Target, dihydroorotase from Bacteroidota (possibly a single domain): MKNNILNSVLLFFITAFMYSQSAASNFNVGDVFLIGTVKYNKYKYINFPRANFIIKKGGIANYKNIRGEKVVIIAIEEKNNGKHVATIKLSKPKKFFNSYKYVTVDVHQAIKNKELLRIQE

Starting antibody Fv: VH: QVELVQSGAEVKKPGESLKISCKGSGYTFTNYLIGWVRQAPGKGLEWMGIIYPSNSNTRYSPSFQGQVTISADKSISTAYLQWSSLKASDTAMYYCARGWNPSLGDDNEYWGQGTLVTVSS VL: DIALTQPASVSGSPGQSITISCTGTSSDPEGFTFFSWYQQHPGKAPKLMIYEVSDRPSGVSNRFSGSKSGNTASLTISGLQAEDEADYYCSSYDLRHRFFVFGGGTKLTVL

Here is the predicted structure of the unmutated complex.
Amino acid sequence: MKNNILNSVLLFFITAFMYSQSAASNFNVGDVFLIGTVKYNKYKYINFPRANFIIKKGGIANYKNIRGEKVVIIAIEEKNNGKHVATIKLSKPKKFFNSYKYVTVDVHQAIKNKELLRIQE
Amino acid sequence: QVELVQSGAEVKKPGESLKISCKGSGYTFTNYLIGWVRQAPGKGLEWMGIIYPSNSNTRYSPSFQGQVTISADKSISTAYLQWSSLKASDTAMYYCARGWNPSLGDDNEYWGQGTLVTVSS
Amino acid sequence: DIALTQPASVSGSPGQSITISCTGTSSDPEGFTFFSWYQQHPGKAPKLMIYEVSDRPSGVSNRFSGSKSGNTASLTISGLQAEDEADYYCSSYDLRHRFFVFGGGTKLTVL
Repeated sequence: MKNNILNSVLLFFITAFMYSQSAASNFNVGDVFLIGTVKYNKYKYINFPRANFIIKKGGIANYKNIRGEKVVIIAIEEKNNGKHVATIKLSKPKKFFNSYKYVTVDVHQAIKNKELLRIQE
Repeated sequence: QVELVQSGAEVKKPGESLKISCKGSGYTFTNYLIGWVRQAPGKGLEWMGIIYPSNSNTRYSPSFQGQVTISADKSISTAYLQWSSLKASDTAMYYCARGWNPSLGDDNEYWGQGTLVTVSS
Repeated sequence: DIALTQPASVSGSPGQSITISCTGTSSDPEGFTFFSWYQQHPGKAPKLMIYEVSDRPSGVSNRFSGSKSGNTASLTISGLQAEDEADYYCSSYDLRHRFFVFGGGTKLTVL
């Protein structure tokens, strides 16, 4: 009983530590994500251009149709405050809203808030 | 000037270990992928794998997973390709290449001069 | 397995245009991204000519153009010159398996 309790506590801490490390560092260049569905199609952590800039570039400002699209991380920059900002593109050979090849994303927050969804392999 | 300088040609026997290098200069090493490419004599190009030096995240092509180790030392701006036990079939030209990063406005790709590895009795 | 198929060779005369194809063989016709084209002269490292289907790096002649329809990417070289004689490789990123792949290469002969 006593040895089993001690071993269980130790295993719990090891498992919790491994889970925490995975959550903190679980994206890289070349990773593929899905754009999630968010309330009112308002993305906070994926920096989609505003509708007026999309229209100015001859694009189509339809934030509903971006949901479920595959994106690929092509670059990551660590900001001075420890925030990781990634540059993403659509996996298909097309532009976001027919106007923007790339957008930036706060990857940790976007994953946490389900704006980006992982794809299981 | 962006430059990738690879270590010199190697002549080895089967079963020996080898670590070849690719030193980048003239740019911020951690902002760009480094890829390794093999070209066997008279054959085409093969991607072996990539590394993102900022966090040492690596991805291998399936044919090379478990066959080589790709690593980087960002403190000296150097990527490595390493074998624990060379085979005669490892005889090839090996290139390192720095990918482009459009989030920094850089659409250029640079290649090292190549490292010829010869494995023979 | 091989995921990108190119013709083994193509030829053209100076001043003509030629097109080299690169077809993904995946069951998912949108399973590849980052289509790129490389030129390699004998004894030299490859040089990137086209990236992201149709973009040219700085310093690459506008005689080189790229396009894509479905899983087939195309490199077009207009106004052929003797120095265009080389091997050409397409490359792409396999989205499912998350690795880069080269096509088998195409030898361009300028007659």

The site combined strands carrying target Val72, Ile74, Ile76 and Lys89 with loops around target Val29, Ser91 and Tyr102. Binder residues are marked heavy or light and numbered sequentially along each chain. All structures and binding effects here were computed, and would need confirming by experiment.

The first mutant was heavy Trp100Leu + light Glu30Asp. The tryptophan had grazed target Tyr102, and the glutamate had rested against target Lys92. Carrying both changes, the binder was predicted to bind like the starting design, which remained the incumbent. Neither new residue kept a steady contact, suggesting that the old contacts contributed little.

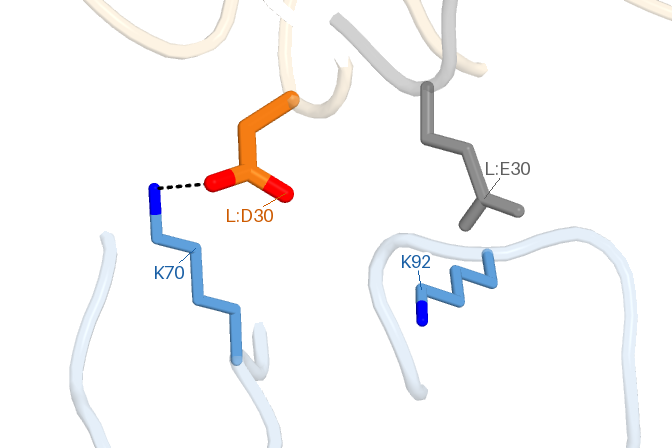
Light Glu30Asp is shown with target Lys70 and Lys92, the old side chain in gray, the new in orange and the target's residues in blue. These views use one predicted model apiece and draw its polar contacts as dashes; the text counts only contacts that most of the models share.

Light Phe34Thr + light Glu52Ile replaced a ring lying across target Val72, Ile74 and Lys89, and a glutamate against that same lysine. Introducing them brought a steep decline in predicted binding. No reliable pose emerged. Losing either the aromatic cover or the acid beside the lysine could have been responsible.

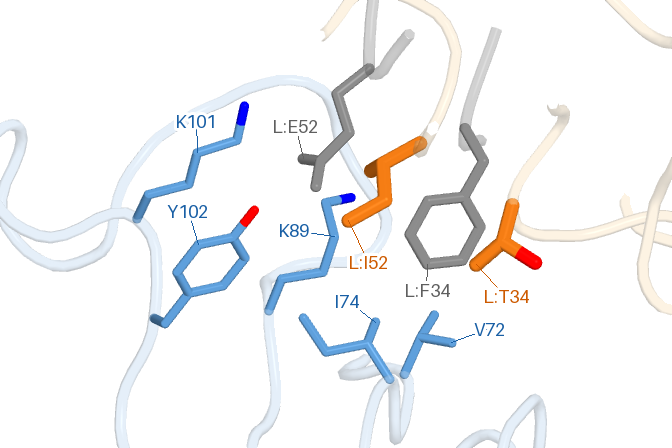
Light Glu52Ile + light Phe34Thr is shown with target Val72, Ile74, Lys89, Lys101 and Tyr102.

Heavy Asn55Leu changed a CDR-H2 residue that hydrogen-bonded to target Asn28. The modelled grip tightened greatly, and this mutant became the incumbent. The leucine settled against target Phe27 and His84, and the pose shifted, bringing heavy Asn31 to target Glu77 and Glu78 and heavy Ile50 to target Val29. Burying a hydrophobic side chain against those rings probably outweighed the hydrogen bonds given up.

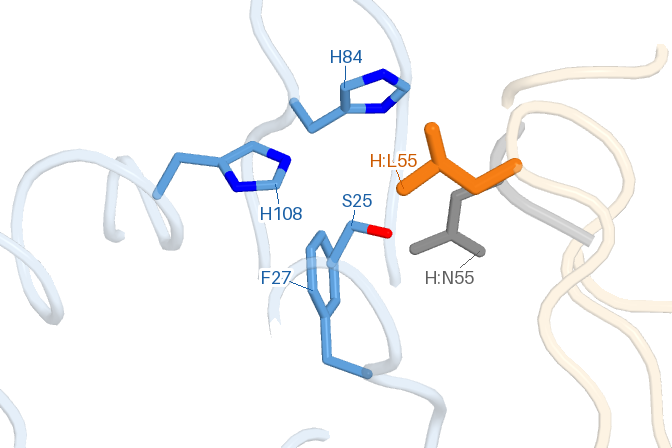
Heavy Asn55Leu is shown with target Ser25, Phe27, His84 and His108, the old binder overlaid on the new pose.

Heavy Ser54Leu + light Asp55Ser removed, respectively, a hydrogen bond to target Glu78 and a salt bridge to target Lys101. Considered together, they made predicted binding far worse. The binder could not be placed with confidence. Leucine may have crowded the target's glutamate, though the lost charge pair could also explain it.

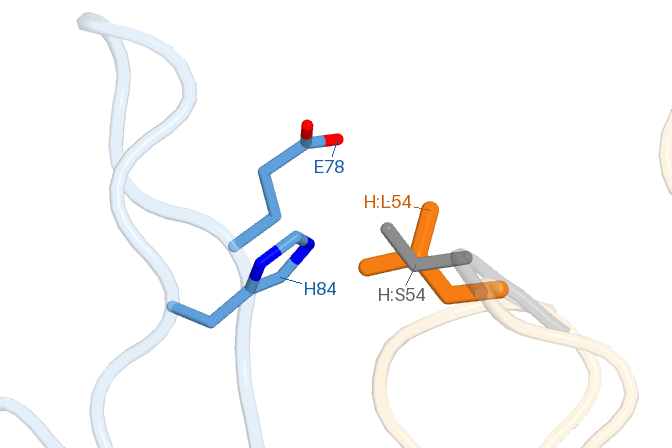
Heavy Ser54Leu is shown with target Glu78 and His84.

Light Arg98His changed a CDR-L3 residue that lay against target Val32 and paired with target Glu121. Carrying histidine, the binder was predicted to bind worse than the incumbent. The new side chain only brushed target Gly30, and some CDR-H2 contacts disappeared. A shorter, mostly neutral residue could not keep the salt bridge, but the distant losses may also have mattered.

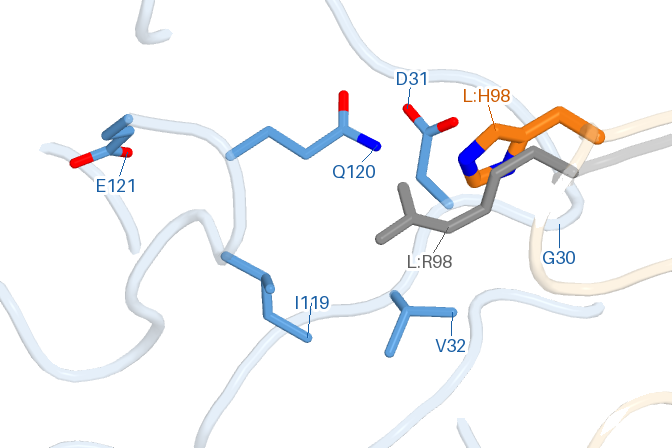
Light Arg98His is shown with target Gly30, Asp31, Val32 and Glu121.

In heavy Ile51Ser + light Phe34Gln, the isoleucine had scarcely reached target Asn28, while the phenylalanine had covered target Val72, Ile74 and Lys89. Introducing the pair gave a decline in computed binding. Glutamine merely skimmed target Ile74 and Lys89, serine made no lasting contact, and heavy Tyr52 left target His84. A polar amide probably suited the hydrophobic patch poorly, although the serine may have unsettled CDR-H2.

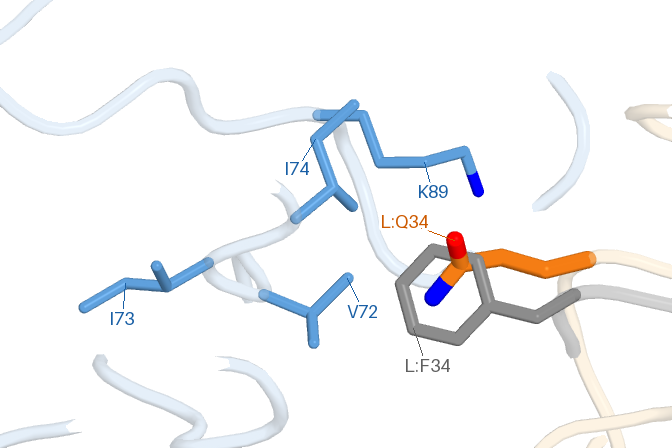
Light Phe34Gln is shown with target Val72, Ile73, Ile74 and Lys89.

Heavy Leu104Thr + light Leu95Ile altered leucines resting on target Glu77 and Val72, respectively. The predicted grip neither tightened nor loosened, and the incumbent stayed. Threonine just reached target Glu77 and isoleucine just reached target Val32, so neither leucine's packing seemed essential.

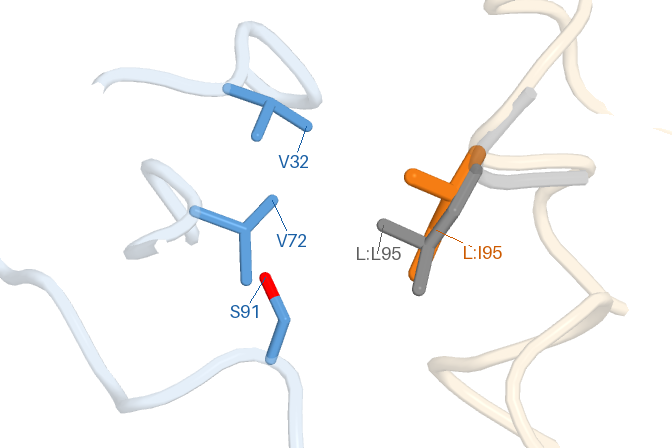
Light Leu95Ile is shown with target Val32, Val72 and Ser91.

Heavy Ser54Asn + heavy Leu55Glu replaced the serine bonded to target Glu78 and the leucine against target Phe27 and His84. This combination sharply worsened predicted binding and left no trustworthy pose. The glutamate probably put charge where hydrophobic packing was favored, and may have been repelled by target Glu78, but the asparagine's share was unresolved.

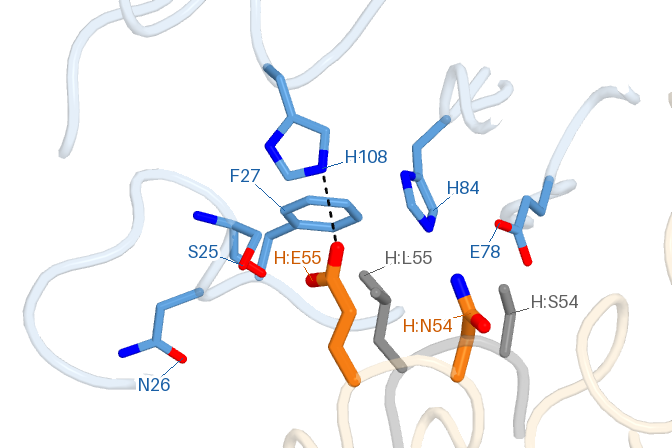
Heavy Leu55Glu + heavy Ser54Asn is shown with target Phe27, Glu78 and His84.

Heavy Ser54Gly + light Arg98Ile removed the serine's bond to target Glu78 and the arginine's contacts with target Val32 and Glu121. With both changes, the binder was expected to bind like the incumbent, which was retained. Glycine lightly touched target His84, and isoleucine grazed target Glu121. Heavy Thr30 took over bonding to target Glu78, and light Thr33 bonded to the backbone of target Ser91. Either the salt bridge was dispensable or these gains offset it.

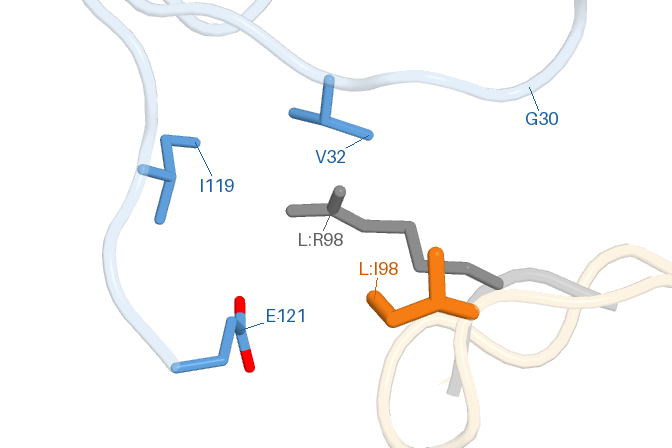
Light Arg98Ile is shown with target Gly30, Val32, Ile119 and Glu121.

Heavy Ser103Gly removed a CDR-H3 side chain that touched and hydrogen-bonded to target Thr87. The modelled grip loosened. Glycine made only glancing contact with target Lys89, Lys101 and Tyr102, and the pose moved, separating heavy Asn31 from target Glu77 and Glu78. The serine probably anchored the loop, which glycine would also make more flexible.

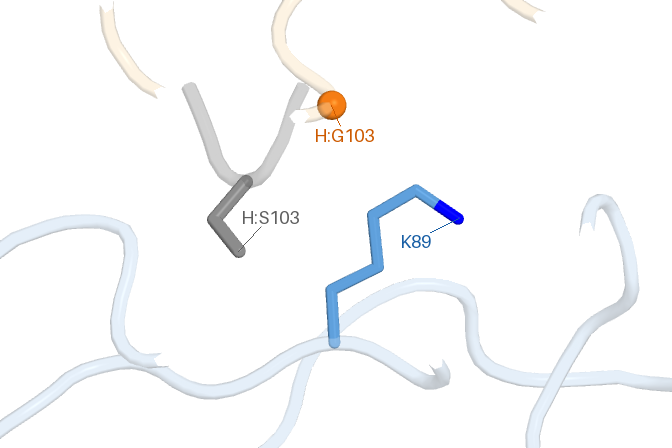
Heavy Ser103Gly is shown with target Lys89, the old binder overlaid on the new pose.

Heavy Ser54Gly + light Phe34Tyr changed the serine at target Glu78 and the ring over target Val72, Ile74 and Lys89. Taken together, they improved predicted binding, and both passed into the new incumbent. Tyrosine lay along target Lys89, Ser91, Lys92 and Pro93, hydrogen-bonding to the backbone of target Leu90 and Lys92. Glycine brushed target His84, and heavy Thr30 again engaged target Glu78, though heavy Leu55 left target Phe27. The gain could have come from the added hydroxyl, the room left by glycine, or both.

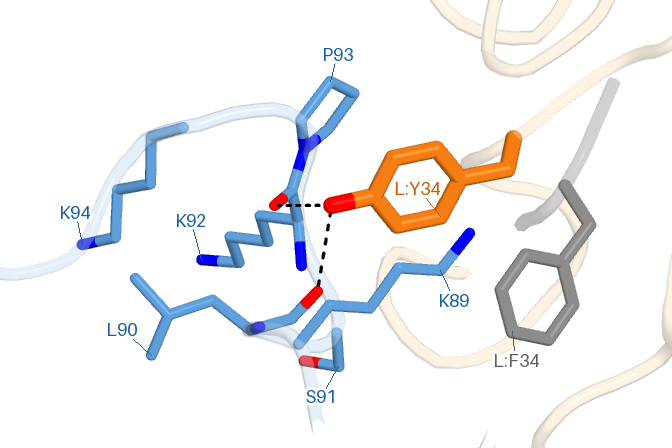
Light Phe34Tyr is shown with target Lys89 through Lys94, the old binder overlaid on the new pose.

Heavy Arg59Gly removed a side chain that bonded to the backbone of target Val29, lay on target Gly30 and formed a salt bridge with target Asp31. Here the binder was predicted to bind worse than the incumbent. Glycine hardly reached target Asn28, and heavy Thr58 lost its backbone bond to that residue. Arginine's reach and charge apparently suited this stretch.

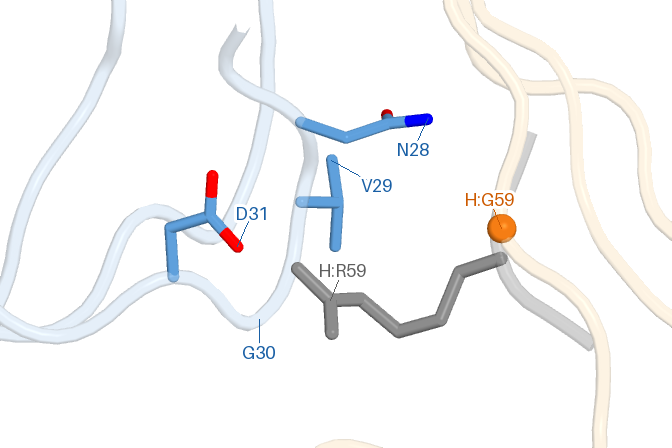
Heavy Arg59Gly is shown with target Asn28, Val29, Gly30 and Asp31.

Heavy Trp100Tyr exchanged a ring that by then sat against target Ile74 and Tyr102. Carrying tyrosine, the binder roughly matched the incumbent in computed binding, and tryptophan was kept. The smaller ring only skimmed target Ile74, Ala75 and Lys89, again suggesting that packing here added little.

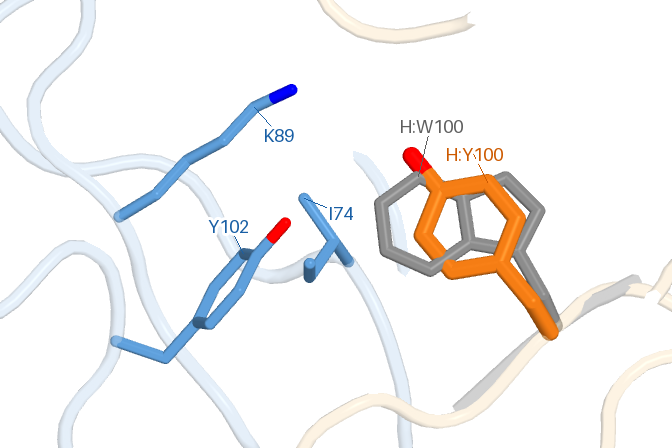
Heavy Trp100Tyr is shown with target Ile74, Lys89 and Tyr102.

Heavy Leu33Ala + light Tyr34Phe shortened a residue resting on target Val29 and removed the hydroxyl from the ring bonded to target Leu90 and Lys92. Introducing them improved predicted binding and gave a new incumbent. Alanine still met target Val29, and phenylalanine covered target Val72 and Lys89. Heavy Leu55 regained target Phe27, while the backbones of heavy Gly54 and heavy Asn57 bonded to target His84 and Asn28, respectively. Alanine may have let CDR-H2 settle closer, but neither change was tested alone.

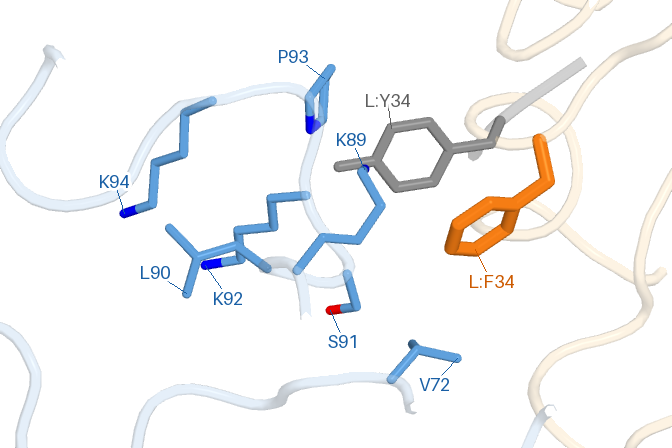
Light Tyr34Phe is shown with target Val72 and Lys89 through Lys94.

Heavy Leu104Phe + light Tyr93Ala changed a leucine against target Glu77 and a tyrosine that lay on target Gly30 and bonded to its backbone. The predicted grip loosened greatly, so the incumbent stood. Phenylalanine still met target Glu77, but alanine had no stable contact, and the heavy chain lost hydrogen bonds to target Val29, His84 and Thr87. Removing the tyrosine seemed the likelier cause, since a glycine's exposed backbone suits a flat ring, though the bulkier phenylalanine could have contributed.

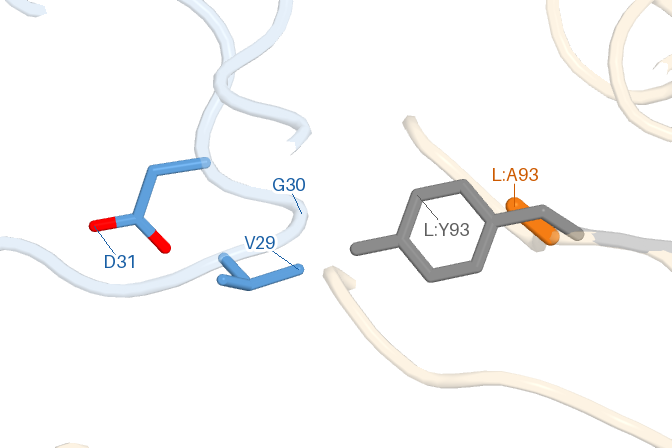
Light Tyr93Ala is shown with target Val29, Gly30 and Asp31.

The best design carried heavy Leu33Ala + heavy Ser54Gly + heavy Asn55Leu with the original light chain, and was predicted to bind far better than the start: VH: QVELVQSGAEVKKPGESLKISCKGSGYTFTNYAIGWVRQAPGKGLEWMGIIYPGLSNTRYSPSFQGQVTISADKSISTAYLQWSSLKASDTAMYYCARGWNPSLGDDNEYWGQGTLVTVSS VL: DIALTQPASVSGSPGQSITISCTGTSSDPEGFTFFSWYQQHPGKAPKLMIYEVSDRPSGVSNRFSGSKSGNTASLTISGLQAEDEADYYCSSYDLRHRFFVFGGGTKLTVL

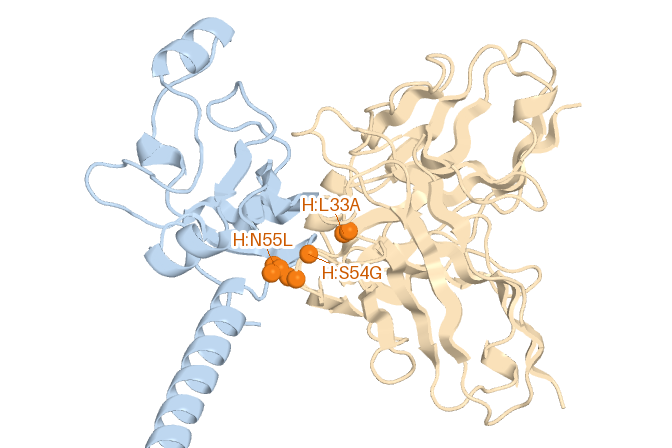
The final complex is shown with the target in pale blue, the binder in pale orange and the side chains that differ from the start as orange spheres.

The predictions most clearly favored a hydrophobic residue, leucine, at heavy 55 against target Phe27 and His84. Small residues at heavy 33 and 54 accompanied further gains, though only in paired changes. They also favored an aromatic ring at light 34 beside target Lys89, heavy Arg59 for target Asp31, heavy Ser103 for target Thr87 and probably light Tyr93 over target Gly30. Heavy 100, heavy 104 and light 95 tolerated some substitution. Predicted binding argued against glycine at heavy 59 or 103 and histidine at light 98. With less certainty, because the changes came in pairs, it argued against larger residues at heavy 54, an acid at heavy 55, nonaromatic polar residues at light 34, and removing light Glu52 or light Asp55, the acids facing target Lys89 and Lys101.